Substitutions in a minibinder against an Aeromonas cell division protein

The target was a cell division protein from Aeromonas, possibly a single domain of it.

Target sequence: MKVIALQGIRGGVGTTAIVAGLAQAAHEQGARVLAVDLCPDNQLGIHLGLPHDDPGGWSRLTQPAREWRGALHRREEGLDLLSHGGGEGASAEWLAGIDGYDLVLLDLPLGMAPVIPCRRLLVVNADANCHVRLHRHPWAADERLLVTQFSSQRALQQGLLDLWLAGGLPLLNLHLHRDEAMAEAMAAKLPVGRYAPTSLVAHELAALATWCLAEGEAPR

Starting binder sequence: DDDDDFDEEEIREIVEDVFKQIYKIMKKRGKVEDKEELYEEVEEIYEENKDNISALFEKLIALLRR

Computed backbone of the complex, before any changes:
């Protein structure tokens, strides 16, 4: 079972839309996927077609370690969602008991440390704010950097990417390009692979899903 | 333009590191320049733009594109 946490370096980098699109892409590759929303703002379900007023969520369970299966939203056969539900002070230690999936994706809120062993993707935009935050970021040994909303035609973005490569940051060989299909998919309450399966970013998320499902041989 | 609560010392350290990275990249590309002259140019950009990190890094990155 592969466990991957996605976390933005700041708010507004688009982490939740990526988690939804990645979950769909991995499912389309035949994986049994669980997407878990650890963010109290409870947005992941909306990207996967849940109504914004859905009353469920793992954070509302009295005993999530015993009850989490009862809070599952099946999006498709082999693609499940655990929404957050907006409960305060909820502990995520019950995640250690998850089984039955090939891939578990964690939508991890800003500043939260993962409570289980996982590979970590730090999500950034190529801008000055993210660059400054990266300078002070306490890198984990298994953490990789995922650039999103990227445009190589923008000198600042390409230049920052060049600096990050030269500085030896743990970049993936894959970037997610800026694609209007992501915003359109969000408005349609669908993951981008469903909304626009031939879009550039849907194709890139499929490549990222392949990386996520690869054997555990990703070197540092 | 989230020039939030980044303090001046932190930005100064980042600019020093960016200078070192820019010099390394330019040297590798065969655009060898006087290192001290490049440093003075980076200093001038910093002093003129230290209150706007987006403008600061835009101008620093522009050195790579010359």
């Amino acid at each position: 079972m592969k466990v991957i946490a996605l976390q933005g370096i700041r708010g507004g980098v688009g982490t939740t839309a990526i988690v939804a699109g990645l979950a769909q892409a991995a499912h389309e590759q035949g994986a049994r996927v669980l997407a878990v929303d650890l963010c109290p703002d409870n947005q992941l379900g909306i990207h996967l077609g849940l109504p914004h007023d859905d009353p469920g969520g793992w954070s509302r369970l009295t005993q999530p370690a015993r009850e989490w299966r009862g809070a599952l939203h099946r999006r498709e056969e082999g693609l499940d969602l655990l929404s957050h539900g907006g409960g305060e002070g909820a502990s995520a230690e019950w995640l250690a008991g998850i089984d039955g999936y090939d891939l578990v994706l964690l939508d991890l809120p800003l500043g939260m440390a993962p409570v289980i062993p996982c590979r970590r993707l730090l999500v950034v935009n190529a801008d000055a704010n993210c660059h400054v935050r990266l300078h002070r970021h306490p890198w984990a040994a298994d953490e990789r950097l995922l650039v999103t909303q990227f445009s190589s035609q923008r000198a600042l973005q390409q230049g920052l990417l060049d600096l990050w490569l030269a500085g030896g940051l743990p970049l993936l060989n894959l970037h997610l390009h800026r694609d209007e299909a992501m915003a359109e998919a969000m408005a349609a309450k669908l993951p981008v692979g469903r909304y626009a399966p031939t879009s550039l970013v849907a194709h890139e998320l499929a490549a990222l899903a392949t990386w996520c499902l690869a054997e555990g041989e990703a070197p540092r | 333009d989230d020039d939030d609560d980044f303090d001046e010392e932190e930005i100064r350290e980042i600019v020093e590191d960016v200078f070192k990275q820019i010099y390394k990249i330019m040297k590798k590309r065969g655009k060898v320049e006087d290192k001290e002259e490049l440093y003075e140019e980076v200093e001038e950009i910093y002093e003129e733009n230290k209150d706007n990190i987006s403008a600061l890094f835009e101008k620093l990155i522009a050195l790579l594109r010359r």

All structures and binding outcomes described here were predicted by a computer model, not measured.

1. For I14L/L64T, the prediction was binding far weaker than that of the starting design, the initial running best. The binder's Ile14, in helix 1, had packed against the target's Val132 and His135, and its Leu64, in helix 3, against the target's Leu163. The variant could not be placed reliably on the target, so its contacts were unknown. Leucine branches differently from isoleucine, and threonine is smaller and more polar than leucine, so either substitution might have disturbed the fit.

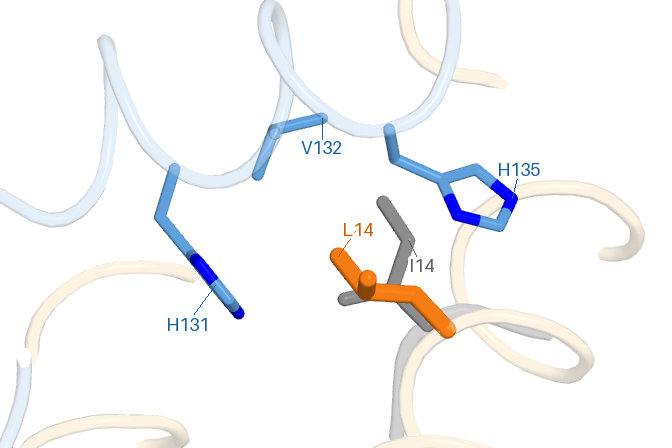
I14L beside the target's His131, Val132 and His135, with the old side chain in gray, the new one in orange and target residues in blue. Dashes in these pictures mark polar contacts in a single prediction; the text follows the consensus of the predictions, so the two can differ.

2. The V18I/E58I variant seemed, in the model, to bind about as strongly as the running best. In binder helix 1, Ile18 lay against the target's Leu163 just as valine had, and in helix 3, Ile58 only grazed the target's Leu156, like the glutamate before it. The added hydrophobic surface apparently found little new to cover, and the pair was not kept.

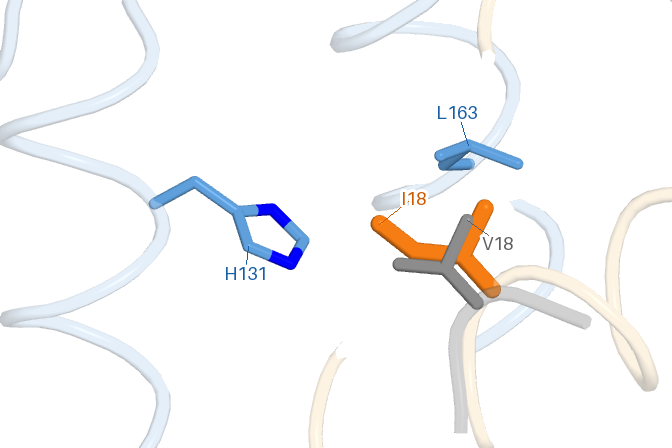
V18I with the target's His131 and Leu163.

3. With D4Q/E13Q, the binder was expected to bind just as tightly. Asp4, in the binder's N-terminal loop, had formed a salt bridge with the target's Arg133, while Glu13 in helix 1 had brushed the target's His135. Neither glutamine held a lasting contact. The salt bridge therefore looked dispensable, as charge pairs on flexible, solvent-exposed loops often are. The starting design remained the running best.

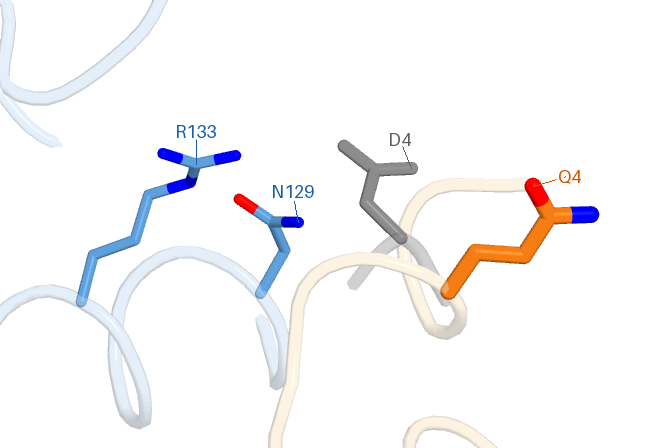
D4Q with the target's Asn129 and Arg133.

4. After L64R, the binder showed a predicted loss in affinity relative to the running best. In place of leucine's packing on the target's Leu163, the binder's Arg64 made a salt bridge with the target's Asp162 and a hydrogen bond to the backbone of its Gly159. The binder's Ile25 and Ile61 also lost their hold on the target's Ala166 and Leu156, respectively, and its Asp4 salt bridge disappeared. The new polar bonds probably could not repay the lost hydrophobic packing, and Leu64 stayed.

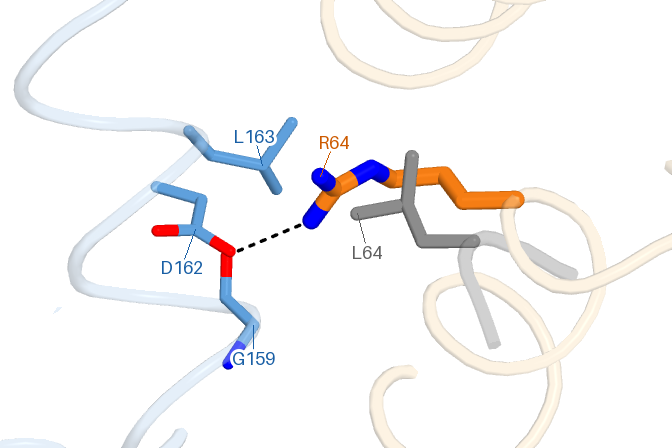
L64R with the target's Gly159, Asp162 and Leu163.

5. With D17G/I53T included, the binder was predicted to underperform the running best. Glycine in binder helix 1 removed the hydrogen bond from Asp17 to the target's His135. In helix 3, Ile53 had rested on the target's Ala128, whereas threonine only skimmed that residue and Val132. Lost contacts and glycine's tendency to destabilize helices were both plausible causes, but this variant could not separate them. Neither substitution was kept.

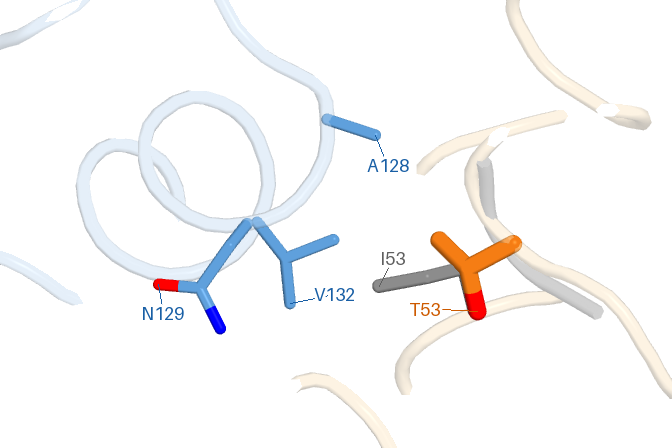
I53T with the target's Ala128, Asn129 and Val132.

6. For Q21L/R29Q, the computed call was improved binding relative to the running best. Gln21, in binder helix 1, had hydrogen-bonded to the backbone of the target's Leu163; leucine instead packed across the target's Leu163, Ala166 and Gly167. Further along the helix, Gln29 gave up arginine's salt bridge with the target's Asp162, while the binder's Lys24 gained a hydrogen bond to the backbone of the target's Ala166. Covering a nonpolar patch with leucine was a plausible explanation, although neither substitution was tested alone. Both were carried forward in the new running best.

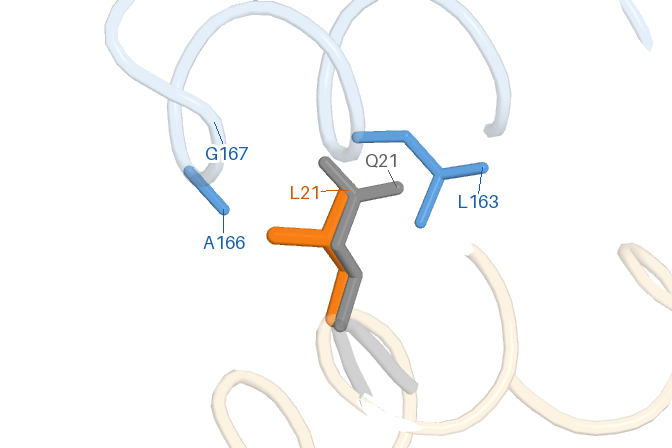
Q21L with the target's Leu163, Ala166 and Gly167.

7. The L21V variant appeared, by prediction, to bind less strongly than the running best. The binder's Val21 still reached the target's Leu163, Ala166 and Gly167, but Ile25, a turn further along helix 1, lost its packing on the target's Asp162 and Leu163. The shorter, beta-branched side chain may have filled the patch less well and changed how the helix settled. Leu21 was retained.

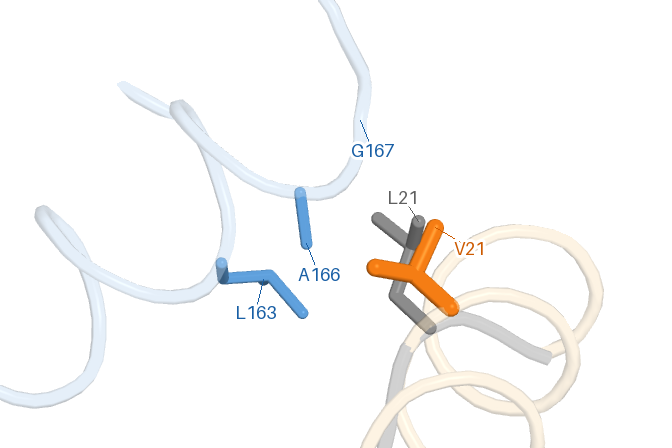
L21V with the target's Leu163, Ala166 and Gly167.

8. With I22L, binding was expected to be about as tight as before. Both side chains at this position in binder helix 1 made only glancing contact with the target's Leu163. The binder's Ile25 slipped off the target's Asp162, and its Arg65 off the target's Ala155, at no evident cost. Position 22 seemed too peripheral for this change of shape to matter, and isoleucine stayed.

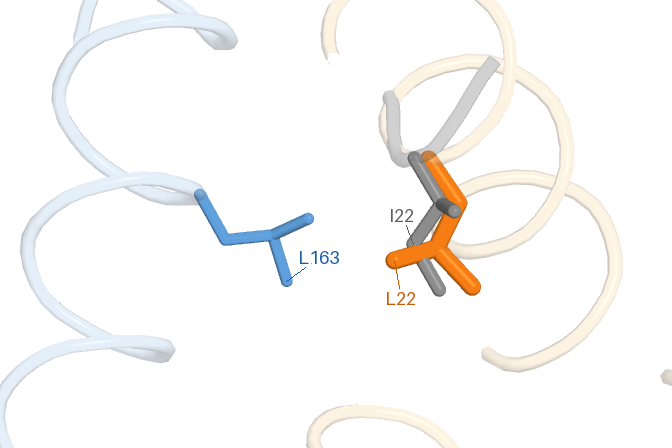
I22L with the target's Leu163.

9. D3N left the binder at predicted parity in affinity with the running best. Neither aspartate nor asparagine at this position in the binder's loop engaged the target consistently. The binder's Phe6 gained packing on the target's Asn129, while its Leu21 and Arg65 lost contact with the target's Leu163 and Ala155, respectively. The loop apparently tolerated the loss of a charge, and the substitution was not adopted.

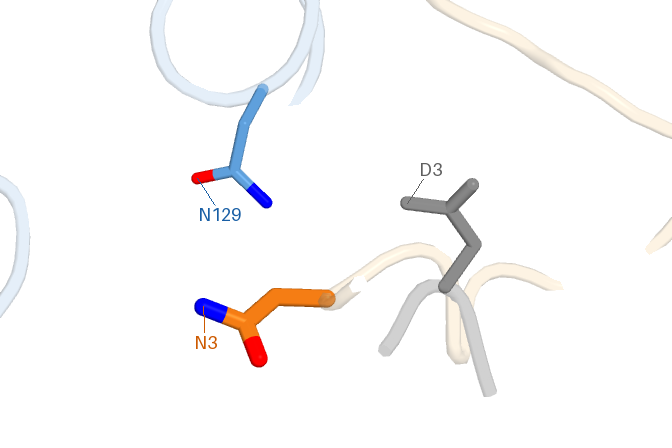
D3N with the target's Asn129.

10. Carrying I14V, the binder was predicted to outbind the running best. Valine kept isoleucine's packing on the target's Val132 and His135, and new contacts appeared around it: the binder's Phe6, Glu10 and Val18 packed on the target's Asn129, Val132 and His131, respectively. Removing a methylene group may have let helix 1 sit closer to the target. A tight space here would also fit the result for Leu14 in variant 1, though L64T confounded that comparison. I14V joined the running best.

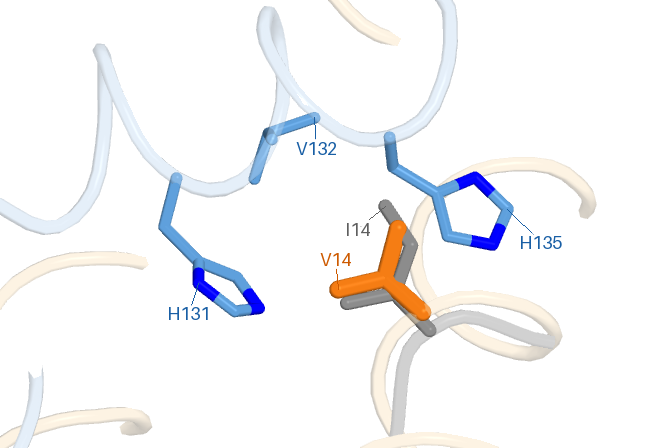
I14V with the target's His131, Val132 and His135.

11. For I11K, predicted binding was unchanged relative to the running best. Ile11, in binder helix 1, had packed on the target's Val132, and lysine made no persistent contact. The binder's Ile53, however, now reached Val132, and its Phe57 reached the target's Leu160. This packing from helix 3 may have compensated. Ile11 was kept.

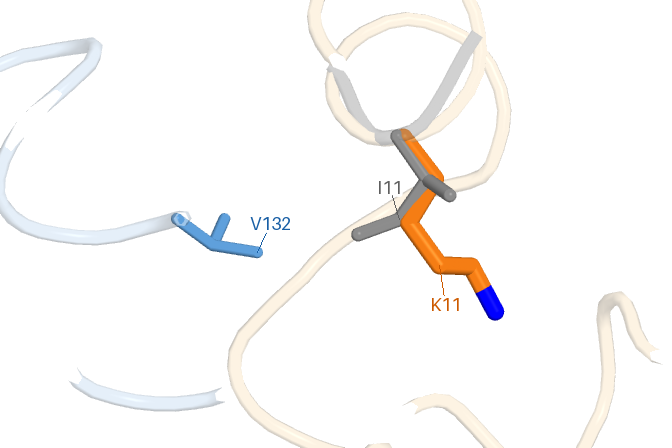
I11K with the target's Val132.

12. The I53W variant seemed, in the model, to bind less strongly than the running best. The binder's Trp53 packed on the target's Val132 instead of Ala128, where isoleucine had sat. The binder's Phe6 and Glu10 lost their packing on the target's Asn129 and Val132, respectively, and a salt bridge between binder Asp5 and target Arg133 broke. The bulky ring probably crowded the region where the binder's loop and helix 1 met the target, and it was not kept.

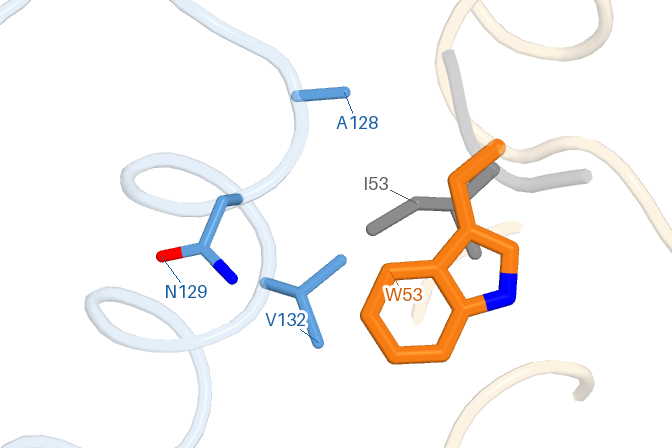
I53W with the target's Ala128, Asn129 and Val132.

13. With I53T alone, the binder was expected to bind less tightly. As in variant 5, the binder's Thr53 made only light contact with the target's Ala128 and Val132, and here the salt bridge from binder Asp5 to target Arg133 was lost too. Threonine thus carried a predicted cost even without D17G. Together with the tryptophan result, this suggested that the position needed a nonpolar side chain of moderate size, and Ile53 stayed.

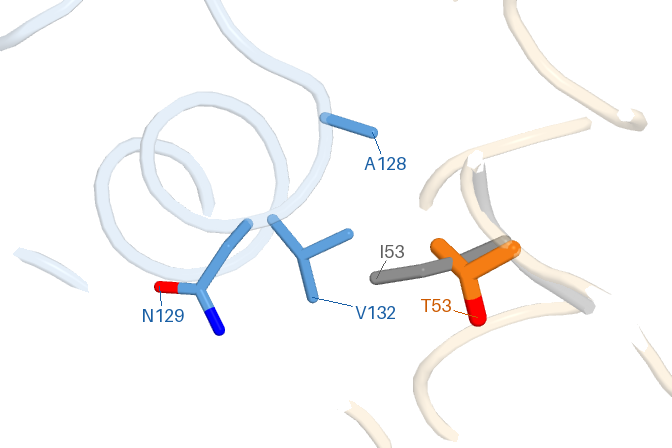
I53T with the target's Ala128, Asn129 and Val132.

14. After V18T, the binder showed a computed gain in affinity over the running best. The binder's Val18 had packed on the target's His131 and Leu163; threonine exchanged that packing for a hydrogen bond to His131. The salt bridge from binder Asp5 was again lost, so it was evidently not essential. Threonine has nearly the shape of valine, and its hydroxyl probably suited the polar histidine ring better than a methyl group did, an option that Ile18 in variant 2 also lacked. V18T was carried forward.

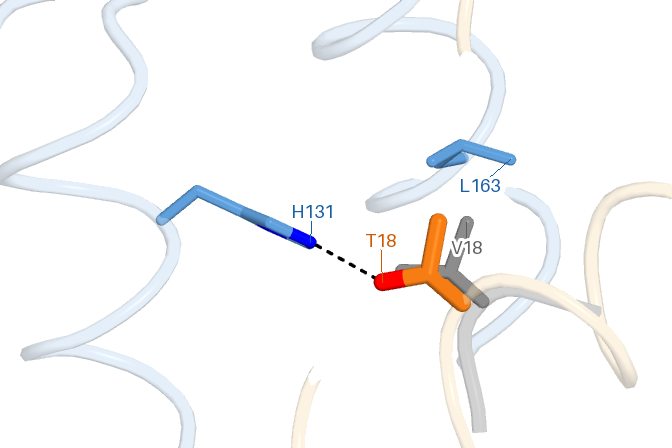
V18T with the target's His131 and Leu163.

15. With N49Y/S54T included, the binder was predicted to track the running best closely. Position 49, in binder helix 2, had no stable target contact as either asparagine or tyrosine. In helix 3, Ser54 had grazed the target's Ala128, and threonine grazed both that residue and the target's Leu156. Neither substitution appeared to add substantial packing, and neither was kept.

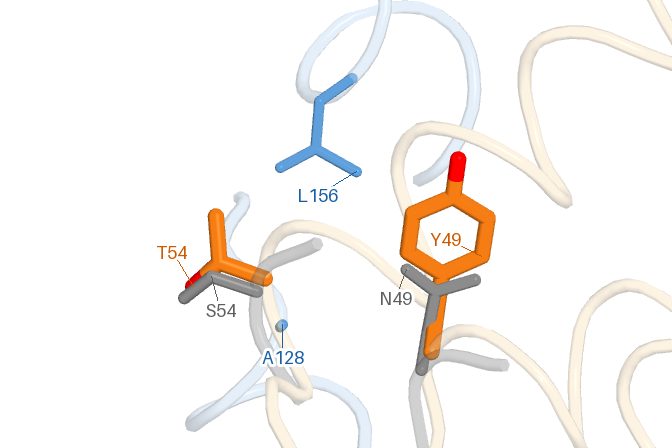
S54T and N49Y with the target's Ala128 and Leu156.

The best design overall was variant 14, which combined I14V/V18T/Q21L/R29Q. It had a confidently modelled interface and was predicted to bind far more strongly than the starting design.

Final binder sequence: DDDDDFDEEEIREVVEDTFKLIYKIMKKQGKVEDKEELYEEVEEIYEENKDNISALFEKLIALLRR

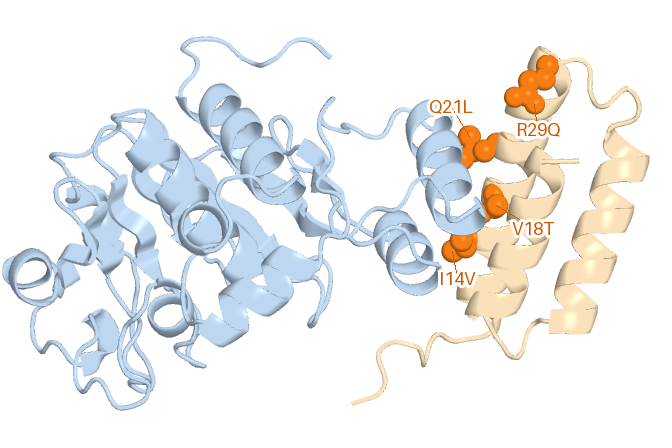
The whole final complex, with the target in pale blue, the binder in pale orange and side chains that differ from the start as orange spheres.

Against this target, the predictions favored close, mostly nonpolar packing by binder helices 1 and 3 on two helical stretches, Ala128 to Arg136 and Ala155 to Gly167. On the first, they favored a compact valine at binder position 14 against the target's Val132 and His135, a threonine at 18 to hydrogen-bond with the target's His131, and an isoleucine at 53 against the target's Ala128. The binder's Phe6 and Phe57 also packed there, and its Glu10 and Asp17 paired with the target's Arg136 and His135, though none of these was varied alone. On the second stretch, the predictions favored leucine at binder positions 21 and 64 around the target's Leu163, with the binder's untested Ile25 and Ile61 completing the patch.

The predictions argued against shortening Leu21 to valine, trading Leu64 for a charged arginine, placing threonine or tryptophan at 53, and the pair I14L/L64T. Substitutions in the binder's loop and at the interface rim made little difference. The final model showed binder Asp3 bridging to the target's Arg133, but such loop contacts came and went. Overall, the predictions favored side chains sized to fit the surface, with a well-placed hydrogen bond, over added bulk or exposed salt bridges.